Side-chain swaps in a minibinder against a Rubritalea SH3 domain-containing protein

The target is a variant SH3 domain-containing protein from Rubritalea.

Target sequence: MQYEATSDYEVIDRNPLAIKAGDTVKVGRRDEGWDGWVWVSTEDGRGSYVPEELLAEKHAEMGSDVAVTGEFTAKDLSIIKGEVVDCLKEVKGWLWCRNGSGVEGWLPAYLMRAL

Starting binder sequence: SEEEKEEELRELLEEAIREADRERMKRLYREDPERFLAVVETLSEEEADKLVALLLNWMRSDPVGSVFRKIFEAIKRKRR

In silico complex, binder last:
Amino acid sequence: MQYEATSDYEVIDRNPLAIKAGDTVKVGRRDEGWDGWVWVSTEDGRGSYVPEELLAEKHAEMGSDVAVTGEFTAKDLSIIKGEVVDCLKEVKGWLWCRNGSGVEGWLPAYLMRAL
Amino acid sequence: SEEEKEEELRELLEEAIREADRERMKRLYREDPERFLAVVETLSEEEADKLVALLLNWMRSDPVGSVFRKIFEAIKRKRR
Repeated sequence: MQYEATSDYEVIDRNPLAIKAGDTVKVGRRDEGWDGWVWVSTEDGRGSYVPEELLAEKHAEMGSDVAVTGEFTAKDLSIIKGEVVDCLKEVKGWLWCRNGSGVEGWLPAYLMRAL
Repeated sequence: SEEEKEEELRELLEEAIREADRERMKRLYREDPERFLAVVETLSEEEADKLVALLLNWMRSDPVGSVFRKIFEAIKRKRR
């Protein structure tokens, strides 16, 4: 499904969190206005909010170590206003997209318009 | 004067946007949330678009994402 960018979005984090099933992460805070997301971090210091469904224990306390049940990367995609991409999936306001060069990554749906 | 404080804040905000300076953005907001939001309302459309893109990124990538969400929601309300 194609989307068009309504403004620019540029990758900021060039070493994004990447986790896979069987990894262990440290659970951090939950964002009060962003239900279903939880902060996680890895031992190398990388972190991101992720969908809570990725964790073996969704309600684990802050500071605990929890197993990861699926694959996730916080890799974003850069895009300029008017650029068109293919959307491969949507997770809670974020689109996983593929651009014309075959590069994949997240874009915030707020900045995108379905074609 | 209040005008001088607003102009100083605008310059710092514009620099924080240009530099993508997440920590400075948080500090500017926390020091005076009301003045911060008032200055945000004076940004050009281009500057506001850049700020929105940063806020969306930081809401996911910063453990204290709620600060950025508050700023983002204020901008959304203004643009309605």

All structures and binding changes described here are computed predictions, not measurements.

Trial 1. Predicted binding of the target deteriorates after L54V. In the binder's fourth helix, leucine and valine alike only graze target I12. Further along, binder S66 loses its backbone hydrogen bond to target D31, but such small changes do not clearly explain the result. The starting design remains the reference, the best design so far and the one on which the next swap is made.

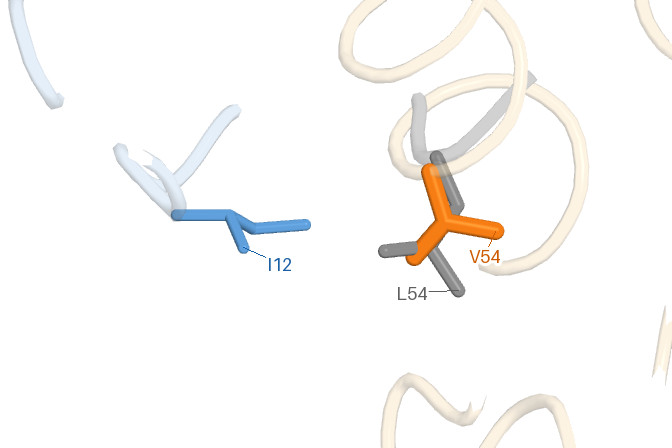
L54V beside target I12, with the old side chain in gray, the new one in orange and target residues in blue. Only one of the repeated predictions is pictured each time, with dashes for its possible hydrogen bonds; the discussion ignores those that don't recur across predictions.

Trial 2. L56R/R69Y/F72P seems to diminish predicted affinity sharply, and the binder adopts a different pose. Binder L56 leaves a hydrophobic patch of target P108, Y110 and L111, and the new arginine lies against target W34, W37, Y49 and W94. In the fifth helix, the swaps remove binder R69's salt bridge to target D31 and binder F72's packing on target Y110. Proline may also distort that helix, but no single swap can be blamed.

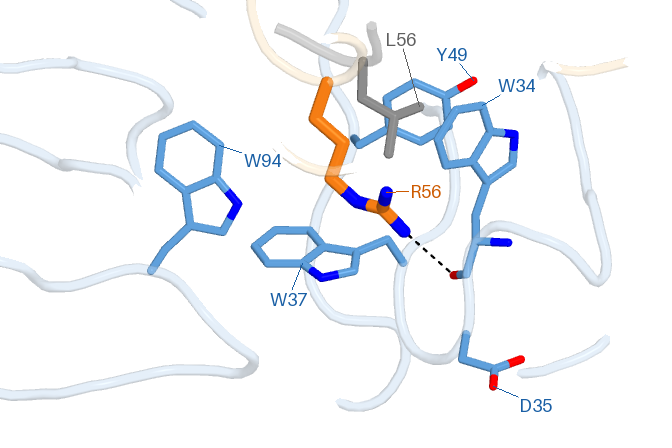
L56R with target W34, W37, Y49 and W94, the old binder overlaid on the new pose.

Trial 3. Under D49Q/L56E/R60W, the modelled interface will become much weaker, with no reliable placement of the binder. In the reference, binder D49 rests on target S7, while binder R60 lies against the aromatic cluster of target W34, W37, Y49 and W94 and forms a salt bridge with target D76. Tryptophan cannot supply that charge, and glutamate at 56 is a poor match for a hydrophobic patch. Either could contribute.

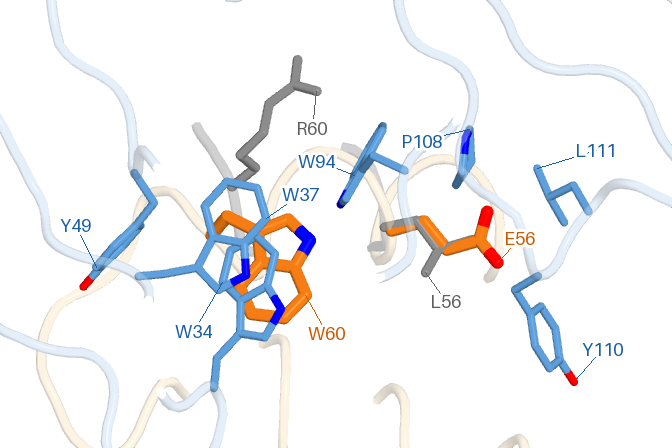
R60W and L56E, overlaid on the earlier pose, with target W34, W37, Y49, W94, P108, Y110 and L111.

Trial 4. Computed binding deteriorates greatly after D49E/W58M/F72Y, and the pose is too uncertain to read contacts from. In the reference, binder D49 meets target S7, binder W58 only brushes target I12, and binder F72 packs against target Y110. These modest contacts do not account for so large a drop.

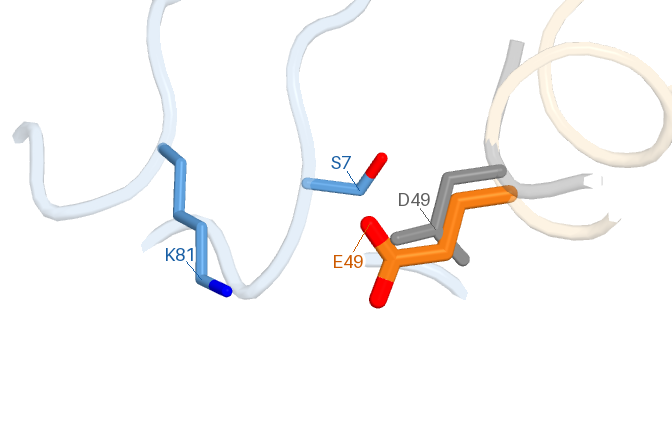
D49E with target S7 and K81.

Trial 5. L56I/M59T/R60Y seems to diminish modelled affinity greatly, leaving no trustworthy pose. Binder M59 has only glancing contact with target W34 and Y49 in the reference, whereas L56 and R60 are firmly engaged. Tyrosine cannot keep the salt bridge to target D76, and the beta-branched isoleucine and threonine may suit the helix less well, though these effects cannot be separated.

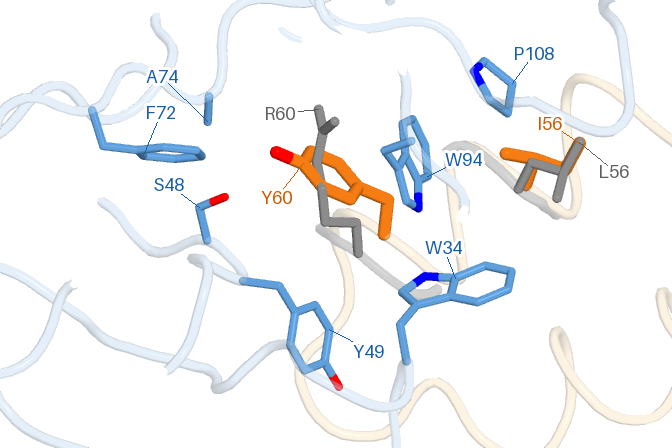
R60Y and L56I with target W34, Y49, A74, W94 and P108.

Trial 6. Under D62E, the predicted interface will become much weaker. This position lies in the loop between the binder's fourth and fifth helices, and both acids merely skim target W39 and Y49. Elsewhere, binder N57 trades hydrogen bonds with target Y9 and D76 for one with the backbone of target E10, and binder D49 leaves target S7. The shorter aspartate may help shape the loop and so position the preceding helix.

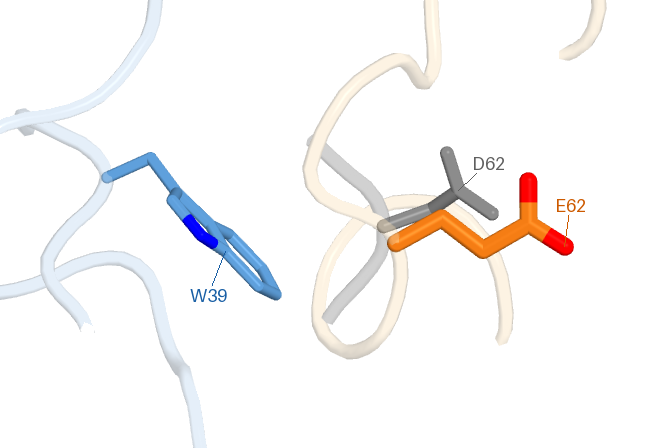
D62E beside target W39.

Trial 7. Predicted binding deteriorates after L56A/S66Y/R69Y. Binder A56 keeps target P108 and meets Y9 and W94, but loses Y110 and L111. Binder Y66 packs on target E32 and G33, while binder Y69 rests on target W34 without the salt bridge to D31. Binder N57 also loses its hydrogen bond to target D76. The new contacts apparently fail to repay these losses.

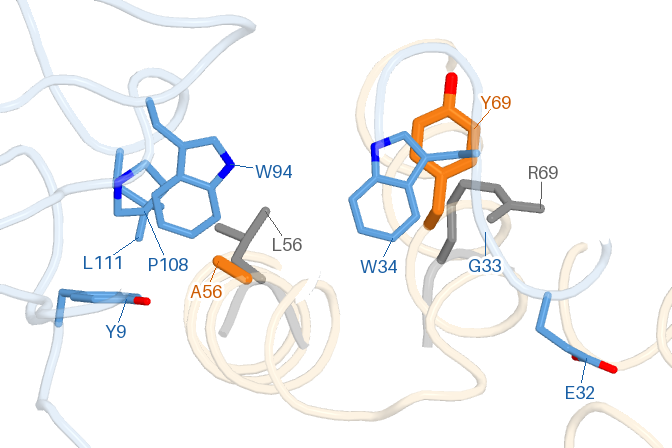
L56A and R69Y with target Y9, E32, G33, W34, W94, P108 and L111.

Trial 8. V64D seems to enhance predicted affinity. The valine in the binder's loop hardly reaches target R29, whereas aspartate forms a salt bridge with it. Pairing this charge probably explains the gain, which comes even though binder D49 leaves target S7 and binder S66 loses its backbone hydrogen bond to target D31. This variant becomes the reference.

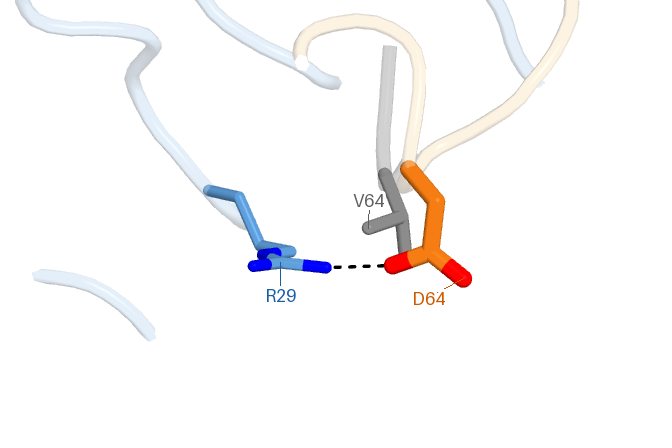
V64D beside target R29.

Trial 9. Under A53V, the computed interface will become weaker. The small alanine in the binder's fourth helix sits lightly beside target D8, Y9 and L111. Valine packs against L111, but binder N57, one turn away, loses its hydrogen bonds to target Y9 and D76. The added bulk may nudge the helix out of position.

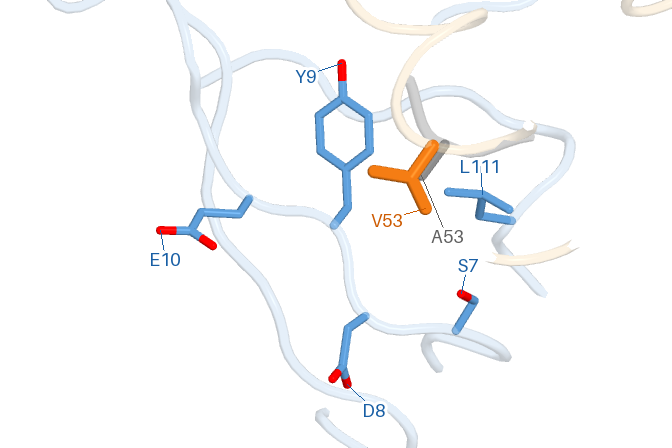
A53V with target S7, D8, Y9, E10 and L111.

Trial 10. Modelled binding deteriorates after R69A. Binder R69 lies along target D31, G33 and W34 and forms a salt bridge with D31. Alanine keeps only a faint contact with W34, and binder S66 also comes off D31. A new backbone hydrogen bond from binder P63 to target R29 does not appear to compensate.

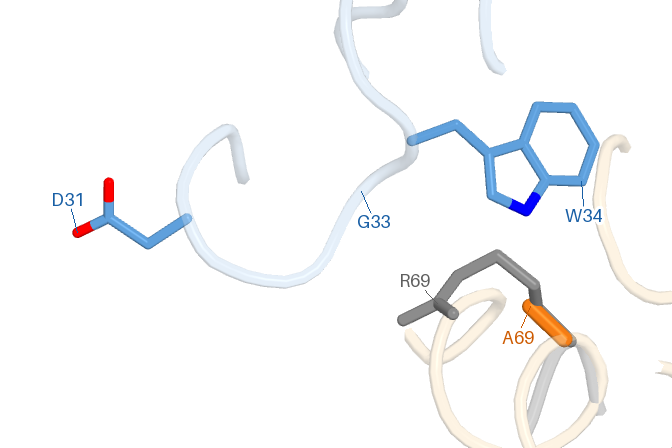
R69A with target D31, G33 and W34.

Trial 11. V52K/R60L/S61H seems to diminish predicted affinity greatly. Binder L60 still packs into the aromatic cluster, but loses the salt bridge to target D76 and the hydrogen bond to the backbone of target A74. Binder K52 largely gives up valine's packing on target Y110, while binder H61 gains hydrogen bonds to target D13 and D76. Hydrophobic packing at 60 may not be enough, though the other swaps cloud that inference.

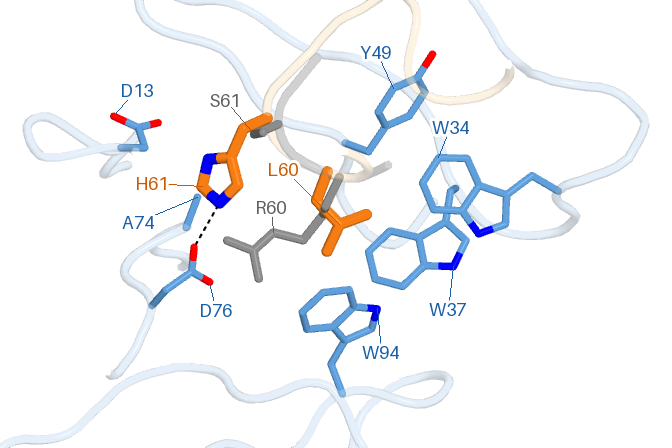
R60L and S61H with target D13, W34, W37, Y49, A74, D76 and W94.

Trial 12. Under V52P/R60G/F72A, the predicted interface will become far weaker, and the binder has no dependable pose. The swaps remove the arginine from the target's aromatic cluster and alter two binder residues that pack on target Y110. Proline and glycine also tend to destabilize helices, so several causes are plausible.

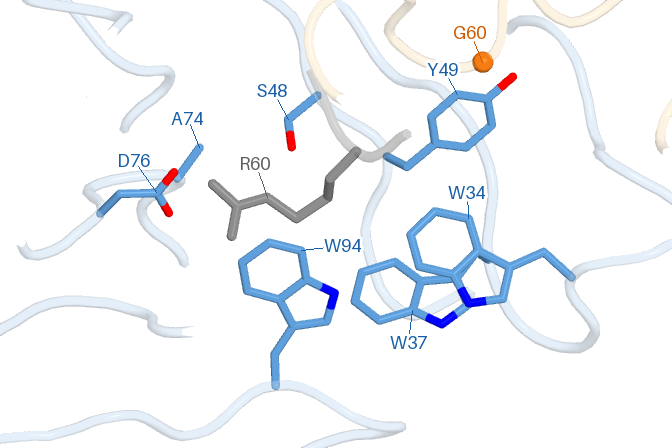
R60G, overlaid on the earlier pose, with target W34, W37, Y49, A74, D76 and W94.

Trial 13. Computed binding deteriorates after R69I. Isoleucine packs on target W34, but the salt bridge to target D31 disappears, as does binder S66's contact with that residue. Since alanine also fares worse, this position probably needs arginine's charge and reach more than hydrophobic bulk.

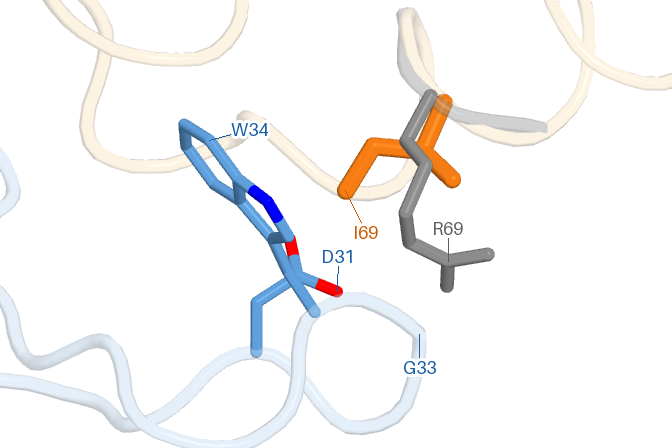
R69I with target D31, G33 and W34.

Trial 14. S66N seems to leave modelled affinity intact. Serine and asparagine both rest against target D31 from the binder's fifth helix, so either small polar side chain appears to serve. The reference keeps serine.

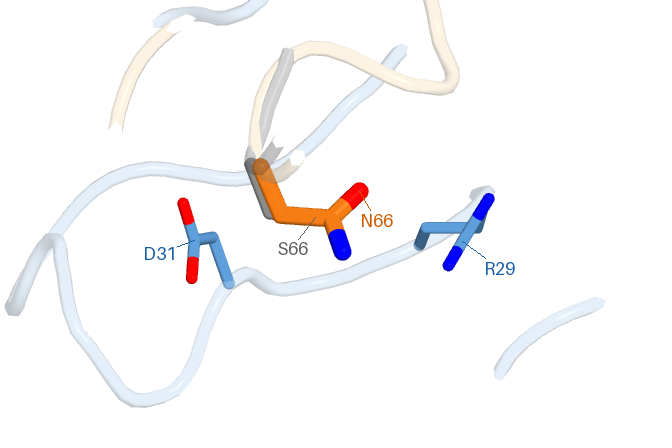
S66N with target R29 and D31.

Trial 15. Under A53I/S66G/R69A, the computed interface will become weaker. Binder I53 packs on target L111, but binder positions 66 and 69 both lose target D31. Binder L56, N57 and R60 also shed contacts with target Y110, D76 and Y49, respectively. R69A is unfavorable alone, and isoleucine may crowd position 53 as valine seems to.

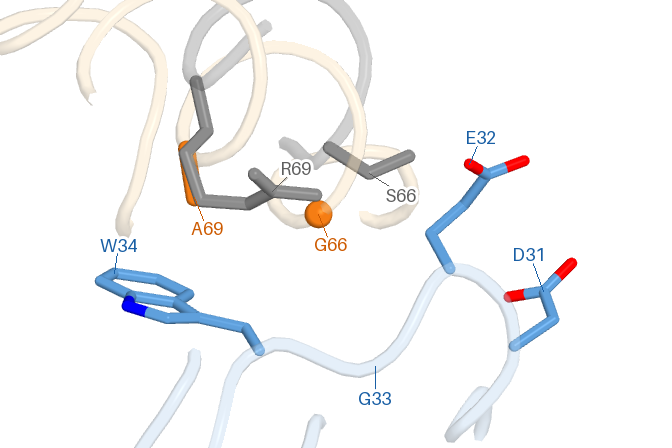
R69A and S66G with target D31, E32, G33 and W34.

Trial 16. Predicted binding improves after K50S/N57Q/S61M. Binder Q57 gives up asparagine's hydrogen bonds to target Y9 and D76, instead bonding to the backbone of target E10 and I12 and packing along Y9, V11 and I12. Binder M61 packs on target I12 and D13, where serine only grazes W39. Binder D49, A53 and L54 also settle onto target S7, Y9 and I12, while position 50 makes no lasting contact in either form. The longer side chains plausibly fit this target loop better, but no swap is tested alone. All three join V64D in the new reference.

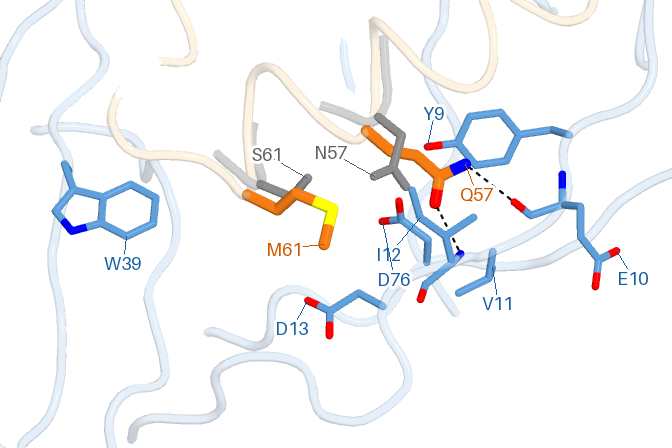
N57Q and S61M with target Y9, E10, V11, I12, D13, W39 and D76.

Trial 17. P63E seems to leave computed affinity intact. Glutamate in the binder's loop preserves proline's packing on target W39 and its backbone hydrogen bond to target Y49. It also packs on target R29 and bonds to that residue's backbone, without evident benefit. The reference keeps proline.

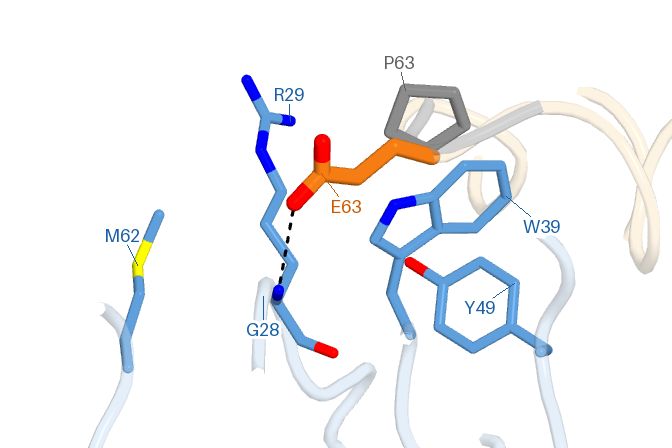
P63E with target G28, R29, W39 and Y49.

Trial 18. Under D49N, the predicted interface will be neither stronger nor weaker. Both side chains rest on target S7, suggesting that the charge matters little here. Binder R79 gains a hydrogen bond to target Y110, but the reference stays unchanged.

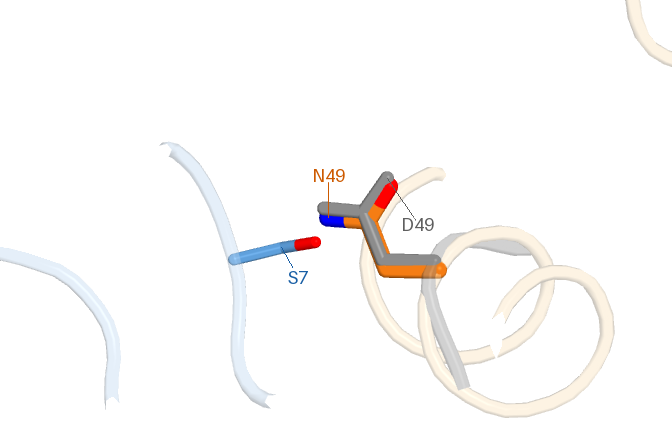
D49N beside target S7.

Trial 19. Modelled binding deteriorates sharply after L56G. Binder L56 packs against target P108 and L111, whereas glycine only skirts target Y9 and W94. Binder V52 picks up target L111, but binder M61 loses target I12. Uncovering the hydrophobic patch and loosening the helix probably both contribute, and the swap is not kept.

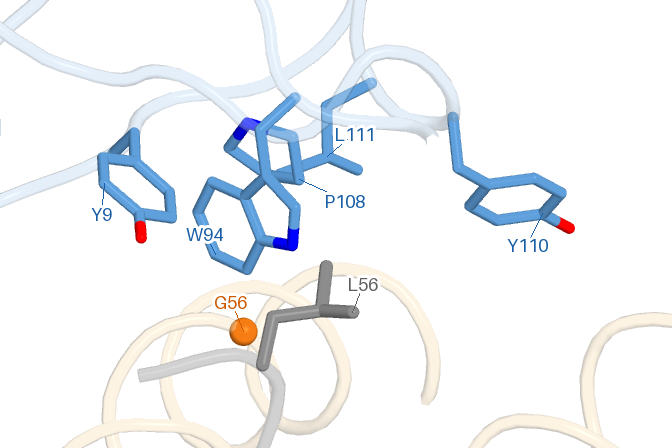
L56G with target Y9, W94, P108, Y110 and L111.

The best design overall comes from trial 16. It carries K50S/N57Q/S61M/V64D and is predicted to bind better than the start, with a confidently modelled interface.

Final binder sequence: SEEEKEEELRELLEEAIREADRERMKRLYREDPERFLAVVETLSEEEADSLVALLLQWMRMDPDGSVFRKIFEAIKRKRR

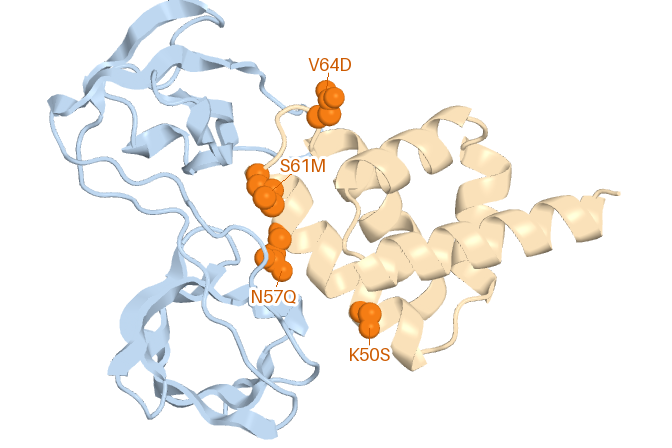
The final complex, with the target in pale blue, the binder in pale orange and the side chains that differ from the start as orange spheres.

The predictions favor a binder that combines hydrophobic packing with well-placed charges. Arginine at binder position 60 lies against target W34, W37 and W94 while pairing with D76, and every variant replacing it fares far worse, though always alongside other swaps. Leucine at 56 covers target P108 and L111, with binder V52, F72 and K76 against target Y110. Aspartate at 64 and arginine at 69 complement target R29 and D31, each supported by single swaps. Glutamine at 57 and methionine at 61, favored as a set with serine at 50, follow the target loop from Y9 to D13.

Binder positions 49, 63 and 66 tolerate the polar replacements tried singly. The predictions argue against branched bulk at 53, valine at 54, glycine at 56, lengthening the aspartate at 62, and removing the positive charge at 60 or 69.